# A nanobody against the helical face of Cmr5

A tyrosine stands in the middle of a helical face of Cmr5, a CRISPR type III-B/RAMP module-associated protein from Kyrpidia, with charged side chains on one side of it and a more hydrophobic surface on the other. This is the site for our binder, a nanobody of 123 residues. Every structure and binding outcome here comes from computation, and none has been measured.

Target sequence: MQTRQQQWARDVYEKIDRVEKRSREEQKDYGRICVSFPALLHASGLCQAVAFCQAKGSAPGREHFIQFLNDLADTVGVDHSWTVAREADLVQYMRLTQRVMQAATWYKRYAEAILKVQPGED

Starting nanobody: QVQLVESGGGLAKPGGSLRLSCVATGTSISAFKAGWYRQAPGKDRELVAEINEDGSTFYADSVKGRFTISRDDAKNAVYLQMSDLKSEDTAVYYCNIRGVFFSVNSPLLGFYWGQGTRVTVSS

Backbone model:
Amino acid sequence: MQTRQQQWARDVYEKIDRVEKRSREEQKDYGRICVSFPALLHASGLCQAVAFCQAKGSAPGREHFIQFLNDLADTVGVDHSWTVAREADLVQYMRLTQRVMQAATWYKRYAEAILKVQPGED
Amino acid sequence: QVQLVESGGGLAKPGGSLRLSCVATGTSISAFKAGWYRQAPGKDRELVAEINEDGSTFYADSVKGRFTISRDDAKNAVYLQMSDLKSEDTAVYYCNIRGVFFSVNSPLLGFYWGQGTRVTVSS
């Protein structure tokens, strides 16, 4: 039987693993969001961090922002619209923000290990 | 301490074949996904092939039909059979094993690389 943290670690690992199957350019684009999102969330709060990625992801060639938000939503168990980030009451919002920060830390950790860290001479 | 040692690289002609081997010490590979990556001079590392714990495989489009990955957990080894070699296959090839493991306090990513073995394909 697995804890929530164990389930999230496996889910994030599987999502990052799927991204590794894409082009190196796509891996770098997705990985950069994974690495930067915890700081964005900490600095701006959940609603603004999500809105930033939604706005960026509306442009052609920027679909990786929406892909990341969808993956993060799946991990923490919210709808891909992220409407809950705007409509939750204060207690629910604070709890969701804490859950999202924990999940985003797994995305950053695995993106650094799998998508950005390279062997040998880089 | 976990170590991965690649061998089997070298010089080949176009259309030729090589077989890479990767032997692990310090851990059993049976719980890990294993893979082969390559890096050509001046380029980013890329995934070539991988094989899951259950034996299922993935291949990059550039090598499908020409390369075959396999594993032998009893020998603690991962192999890459390379056939119909092309000049584009020239690179240093790296073995990798990875998996998620759970400790008392938090899950850990096990993530290990070999030193690399050079493959050169030239006419």
């Amino acid at each position: 039987m697995q804890t929530r943290q164990q389930q999230w670690a496996r889910d994030v690992y599987e999502k990052i693993d799927r991204v590794e199957k894409r082009s190196r350019e796509e891996q770098k684009d997705y990985g950069r969001i994974c690495v930067s999102f915890p700081a964005l969330l900490h600095a701006s709060g959940l609603c603004q961090a999500v809105a930033f990625c939604q706005a960026k992801g509306s442009a052609p060639g920027r679909e990786h922002f929406i892909q990341f938000l969808n993956d993060l939503a799946d991990t923490v168990g919210v709808d891909h619209s992220w409407t809950v980030a705007r409509e939750a009451d204060l207690v629910q919002y604070m709890r969701l923000t804490q859950r999202v920060m924990q999940a985003a830390t797994w995305y950053k950790r695995y993106a650094e290990a799998i998508l950005k860290v390279q062997p040998g001479e880089d | 301490q976990v170590q991965l040692v690649e061998s089997g690289g070298g010089l080949a002609k176009p259309g030729g074949s090589l077989r890479l081997s990767c032997v692990a010490t310090g851990t059993s590979i049976s719980a890990f996904k294993a893979g082969w990556y390559r890096q050509a001079p001046g380029k980013d590392r890329e995934l070539v092939a991988e094989i899951n714990e259950d034996g299922s495989t993935f291949y990059a489009d550039s090598v499908k039909g020409r390369f075959t990955i396999s594993r032998d957990d009893a020998k603690n080894a991962v192999y890459l059979q390379m056939s119909d070699l092309k000049s584009e296959d020239t690179a240093v090839y790296y073995c990798n094993i990875r998996g998620v493991f759970f400790s008392v306090n938090s899950p850990l990513l096990g993530f290990y690389w070999g030193q690399g073995t050079r493959v050169t394909v030239s006419s």

The tyrosine is the target's Tyr13, and in the starting model the nanobody's CDR3 surrounds it with Arg98, Val100 and Leu109. The same loop extends toward target Gln6 and across to the helix carrying target Trp106 and Tyr110. CDR1, CDR2 and the framework face the target's charged stretch of Asp17, Glu20, Lys21, Arg24 and Lys28. Each mutant is compared with the baseline, meaning the best design up to that point.

## 1. Phe111→Lys

The Phe111→Lys mutant is predicted to underperform the baseline by a wide margin. Phe111, in CDR3, rests against target Ala113 and Ile114. With lysine there, the nanobody cannot be placed reliably on the target, so there are no new contacts to read. Repulsion from the target's nearby Lys116 is a possible cause, though only an inference. The starting design remains the baseline.

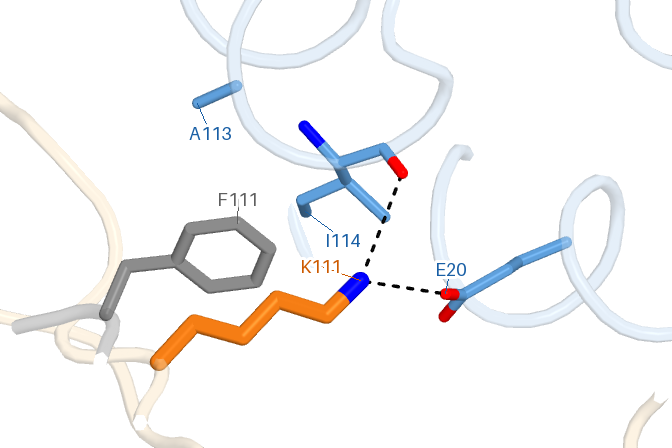
Phe111→Lys, with the old side chain in gray, the new one in orange, and target Glu20, Ala113 and Ile114 in blue. In every panel, a dashed line is a polar contact in that particular model; only those that persist from model to model count as bonds in the text.

## 2. Val100→Leu

Of the baseline and the Val100→Leu mutant, the better predicted binder is the mutant. Valine at this CDR3 position meets only target Tyr13, whereas leucine keeps that contact and also reaches target Arg10, a helical turn away. The extra carbon probably lets it cover the arginine's aliphatic stem as well as the tyrosine ring. Leu100 is carried forward.

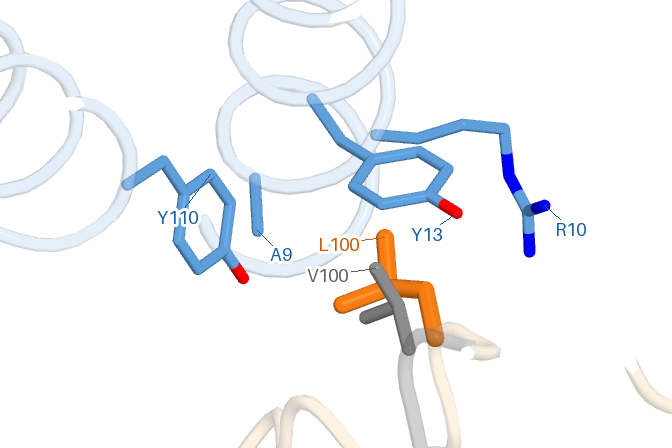
Val100→Leu among target Ala9, Arg10, Tyr13 and Tyr110.

## 3. Pro107→Asp

The modelled complex with Pro107→Asp is likely no tighter or looser than the baseline's. Proline, in CDR3, lies against target Gln6, Ala9 and Trp106, while aspartate finds no lasting partner. The binder's Leu108 now meets target Trp106, and its Phe102 leaves target Arg10. The loop appears to adjust, with a neighbour perhaps making up for the lost proline contacts. The baseline keeps Pro107.

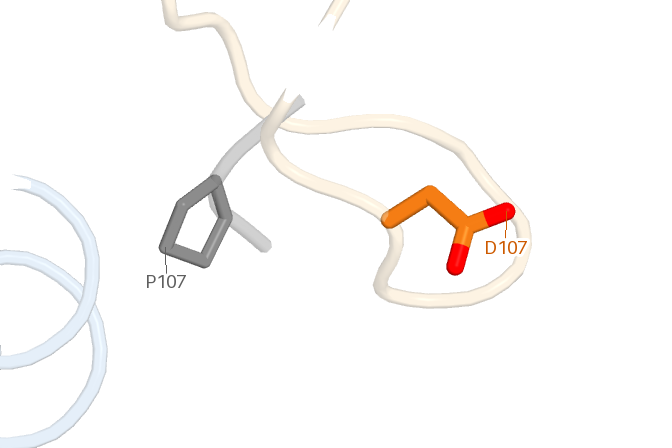
Pro107→Asp, with the old binder superimposed on the new pose and no target residue near enough to draw.

## 4. Val104→Gly and Pro107→Val

Together, Val104→Gly and Pro107→Val seem to help predicted binding. Both lie in CDR3. Val104 has no consistent contact with the target, but the glycine replacing it makes a backbone hydrogen bond to target Gln6. Val107 covers the same target residues as proline: Gln6, Ala9 and Trp106. Elsewhere, the binder's Phe102 reaches target Gln2, and its Arg98 gains a salt bridge to target Asp17 while approaching the like charge of target Lys21.

Adding a glycine and removing a proline both free the backbone, which may let the loop settle more closely. Neither substitution can take the credit alone, and both enter the baseline.

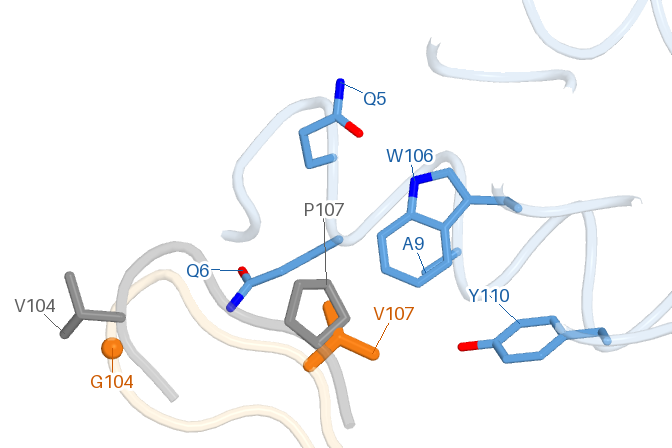
Val104→Gly and Pro107→Val beside target Gln5, Gln6, Ala9, Trp106 and Tyr110.

## 5. Ala31→Ser

Computed binding of the Ala31→Ser mutant parallels the baseline's. Neither side chain at this CDR1 position engages the target in a lasting way, so the added hydroxyl presumably has nothing to offer. The binder's Arg98 moves away from target Lys21 without evident benefit. Ala31 stays.

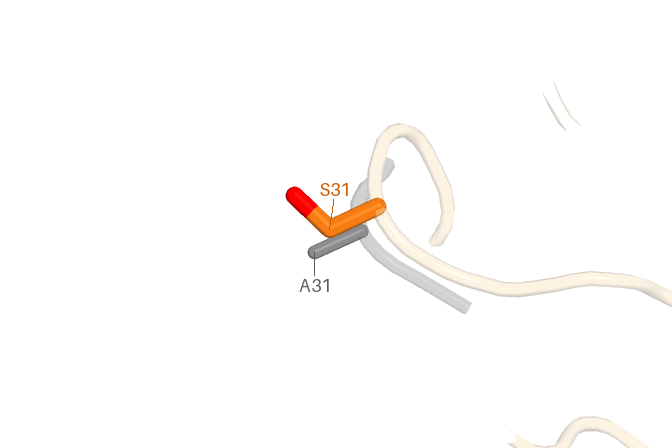
Ala31→Ser, with no target residue close enough to be shown.

## 6. Leu100→Trp

Between the baseline and the Leu100→Trp mutant, the prediction favors the baseline. Tryptophan keeps leucine's contacts with target Arg10 and Tyr13 and adds target Ala9 and Tyr110, and the binder's Lys33 gains a hydrogen bond to that same Tyr13. Farther out, however, binder Leu47 loses target Lys21 and binder Phe102 loses target Gln2. A bulky indole in the centre may keep the edges of the interface from seating, even as it touches more itself. Leu100 is retained.

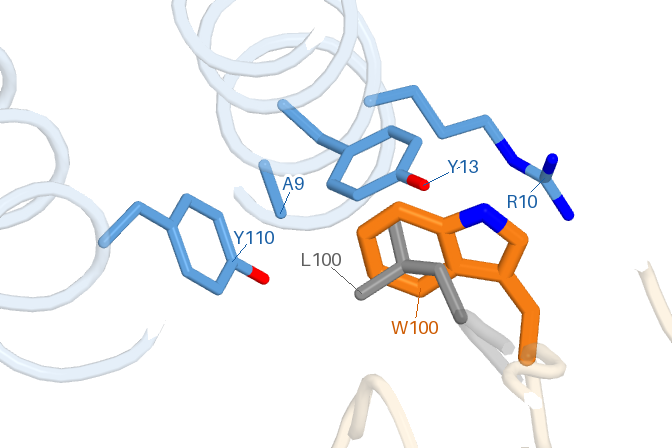
Leu100→Trp with target Ala9, Arg10, Tyr13 and Tyr110.

## 7. Phe102→Trp

With Phe102→Trp, the complex is expected to be looser than the baseline's. This CDR3 phenylalanine lies across target Gln2, Gln6 and Arg10. Tryptophan keeps the glutamines and forms a hydrogen bond to Gln6, but gives up the arginine. The backbone hydrogen bond from binder Ser106 to target Gln6 also disappears, as does the contact of binder Leu47 with target Lys21. The larger ring seems to trade one hydrogen bond for another while fitting less well. Phe102 stays.

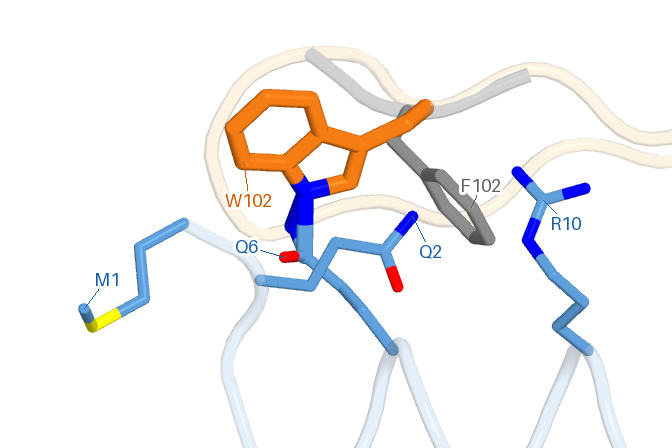
Phe102→Trp near target Met1, Gln2, Gln6 and Arg10.

## 8. Glu50→Leu and Leu109→Ile

The combination of Glu50→Leu and Leu109→Ile seems to hurt predicted binding badly. Glu50, in CDR2, forms a salt bridge with target Lys21, although it also sits near the target's acidic Asp17 and Glu20. Leucine removes that crowding of like charges and still touches the lysine, but cannot pair with its charge. The binder's Lys33 loses its own salt bridge to target Asp17 and lies against target Tyr13 instead, and binder Asp44 no longer rests on target Arg24.

In CDR3, Leu109 spans target Tyr13 and Tyr110, whereas isoleucine holds only the latter. The damage could come from the disturbed charge network, the lost tyrosine contact or both. Neither substitution is kept.

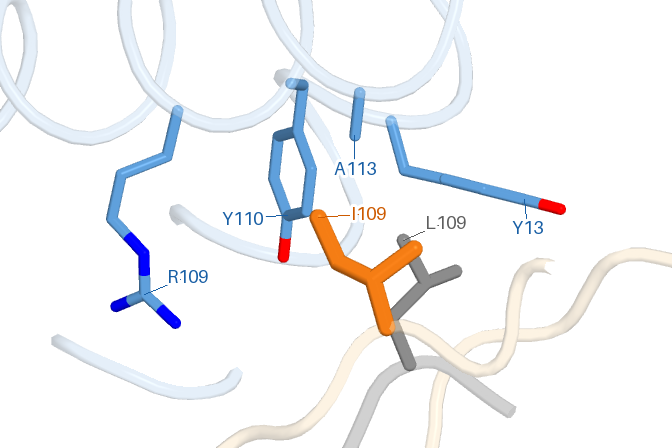
Leu109→Ile with target Tyr13, Arg109, Tyr110 and Ala113.

## 9. Leu109→Met

The Leu109→Met mutant is predicted to bind on a par with the baseline. Methionine spans target Tyr13 and Tyr110 as leucine does, and also reaches target Ile114. A flexible hydrophobic chain appears to serve here, with the added contact perhaps offset by the cost of ordering it. Leu109 remains in place.

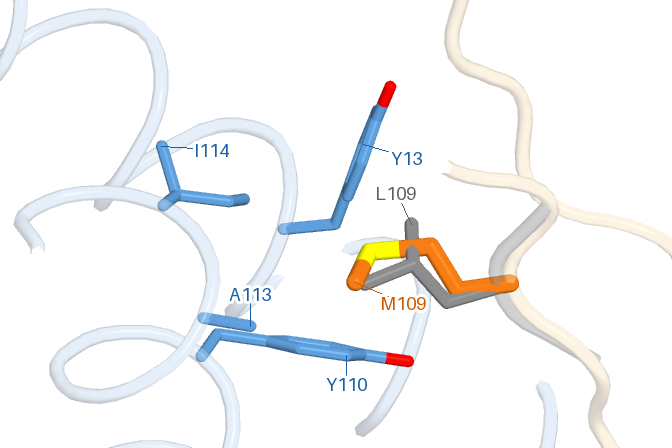
Leu109→Met among target Tyr13, Tyr110, Ala113 and Ile114.

## 10. Val107→Leu

Of the baseline and the Val107→Leu mutant, the baseline is the better computed binder. Valine sits against target Gln6, Ala9 and Trp106; leucine keeps Gln6 but exchanges the others for target Arg10. The binder also loses the salt bridge from Arg98 to target Asp17 and the contact from Phe102 to target Gln2. Since aspartate is tolerated here in an earlier version of the loop, lost contacts alone may not be the explanation. More likely, the redirected leucine disturbs the rest of CDR3. Val107 stays.

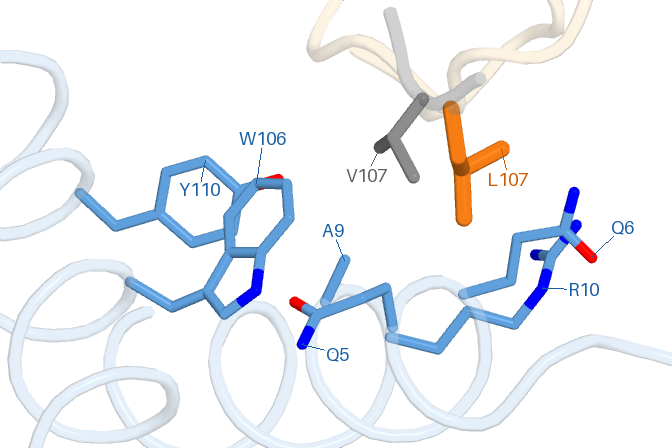
Val107→Leu beside target Gln5, Gln6, Ala9, Arg10, Trp106 and Tyr110.

## 11. Phe102→Gly

The modelled complex bearing Phe102→Gly is likely looser than the baseline's. Where the ring covers target Gln2, Gln6 and Arg10, glycine only grazes Gln6, and binder Ser106 loses its backbone hydrogen bond to that glutamine. The side chain probably both buries target surface and steadies the loop around it. The baseline is unchanged.

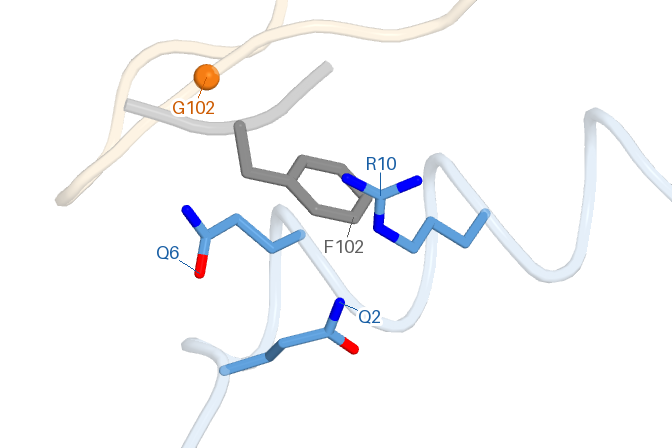
Phe102→Gly with target Gln2, Gln6 and Arg10.

## 12. Phe102→Gly and Leu109→Val

Pairing Phe102→Gly with Leu109→Val appears to do severe harm to predicted binding. Gly102 again makes only glancing contact with target Gln6, and Val109 keeps target Tyr110 but loses target Tyr13. The drop is larger than with Phe102→Gly alone, which suggests that valine adds a penalty in this setting. Valine and isoleucine both branch at the β-carbon and both miss that tyrosine, while leucine and methionine reach it, so shape seems to matter as well as hydrophobicity. Neither substitution is carried forward.

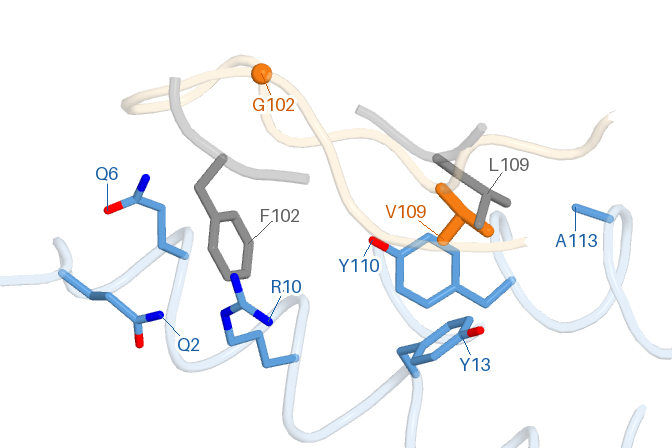
Phe102→Gly and Leu109→Val with target Gln2, Gln6, Arg10, Tyr13, Tyr110 and Ala113.

## 13. Leu100→Thr

Predicted binding of the Leu100→Thr mutant falls far short of the baseline's. Leucine lies against target Arg10 and Tyr13, but threonine merely brushes target Tyr13 and Tyr110. Binder Arg98 loses its salt bridge to target Asp17, and binder Phe102 slips off target Gln2. Threonine has valine's short reach plus a hydroxyl that is costly to bury, which plausibly makes it a poor partner for this surface. Leu100 stays.

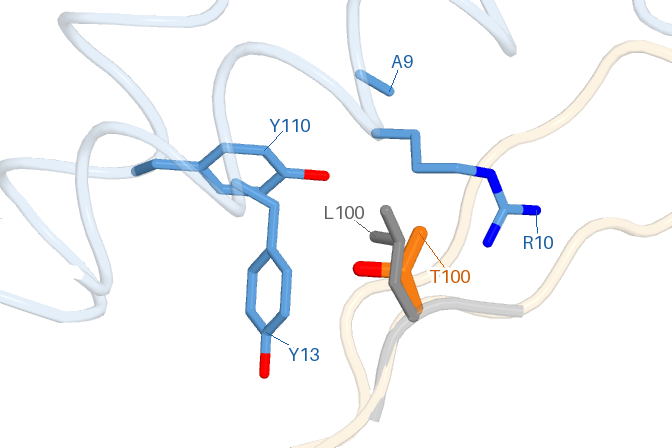
Leu100→Thr facing target Ala9, Arg10, Tyr13 and Tyr110.

## 14. Phe102→Met

Between the baseline and the Phe102→Met mutant, neither is predicted to be the better binder. Methionine gives up target Gln2 but holds target Gln6 and Arg10. An aromatic ring therefore seems unnecessary, provided the side chain can lie along this part of the helix; tryptophan and glycine both lose the arginine. The baseline keeps Phe102.

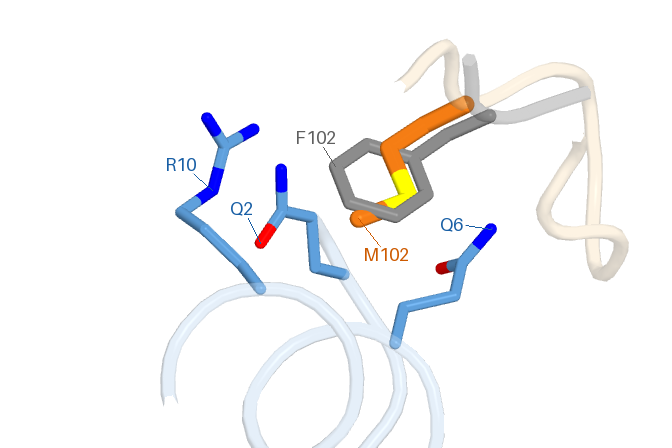
Phe102→Met alongside target Gln2, Gln6 and Arg10.

## 15. Phe111→Asp

The complex with Phe111→Asp is expected to be tighter than the baseline's. In the current baseline, Phe111 touches only target Ala113. Aspartate exchanges that for a salt bridge with Lys116, on a target loop just past the helix. The binder's Arg98 now meets target Ile114 and leaves target Asp17 and Lys21, and binder Leu47 also parts from Lys21.

Given how poorly lysine fares here in the starting design, the simplest reading is that this position responds to the positive charge of target Lys116. Asp111 is carried forward.

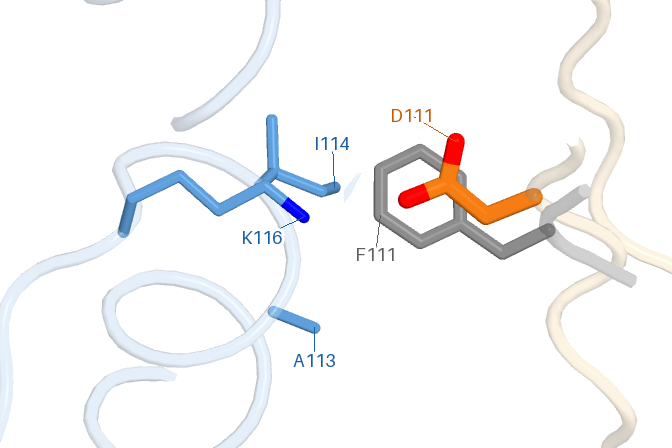
Phe111→Asp with target Ala113, Ile114 and Lys116.

## 16. Phe58→Asp

The Phe58→Asp substitution seems to hurt computed binding. Phe58, in CDR2, lies against target Lys21. Aspartate scarcely reaches that lysine and forms no salt bridge with it. The ring probably shelters the lysine's long aliphatic stem, which a short carboxylate cannot do despite its complementary charge. Binder Asn105 also loses target Thr3, a distant change that the local contacts do not explain. Phe58 is retained.

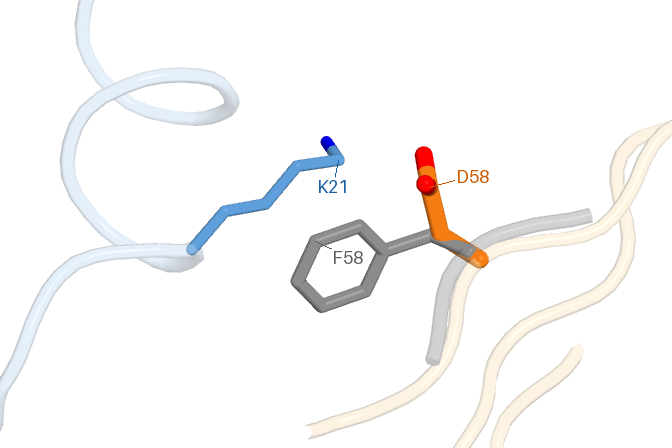
Phe58→Asp next to target Lys21.

## The resulting design

The best design overall is mutant 15, which carries Val100→Leu, Val104→Gly, Pro107→Val and Phe111→Asp, all in CDR3. It is predicted to bind far better than the starting nanobody, and its interface is modelled with confidence.

Final nanobody: QVQLVESGGGLAKPGGSLRLSCVATGTSISAFKAGWYRQAPGKDRELVAEINEDGSTFYADSVKGRFTISRDDAKNAVYLQMSDLKSEDTAVYYCNIRGLFFSGNSVLLGDYWGQGTRVTVSS

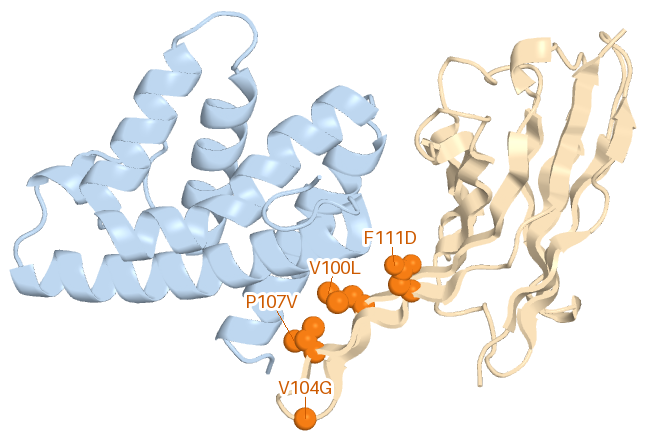
The whole final complex, with the target in pale blue, the binder in pale orange and the side chains that differ from the start as orange spheres.

## What Cmr5 wants from a binder

At the centre, the predictions favor medium-sized hydrophobic side chains around target Tyr13 and Tyr110. Leucine is the best residue tried at binder position 100, and leucine or methionine serves at 109. Near target Gln6, they favor phenylalanine or methionine at binder position 102, along with the jointly introduced Gly104 and Val107, in a loop whose backbone forms hydrogen bonds to that glutamine.

Around this core, the favored design pairs charges. Aspartate at binder position 111 meets target Lys116, and salt bridges persist from binder Lys33 to target Asp17, binder Arg98 to target Glu20 and binder Glu50 to target Lys21. Binder Asp44 pairs with target Arg24 and Lys28. Of these charged positions, only 111 is tested on its own. Proximity to a target lysine does not always call for an acid, since binder position 58 does better with phenylalanine than with aspartate.

On the binder, the predictions argue against lysine at 111, tryptophan at 100 or 102, threonine at 100, glycine at 102 and leucine at 107. β-branched residues at 109 and leucine at 50 also look unfavorable, though that evidence comes only from double mutants.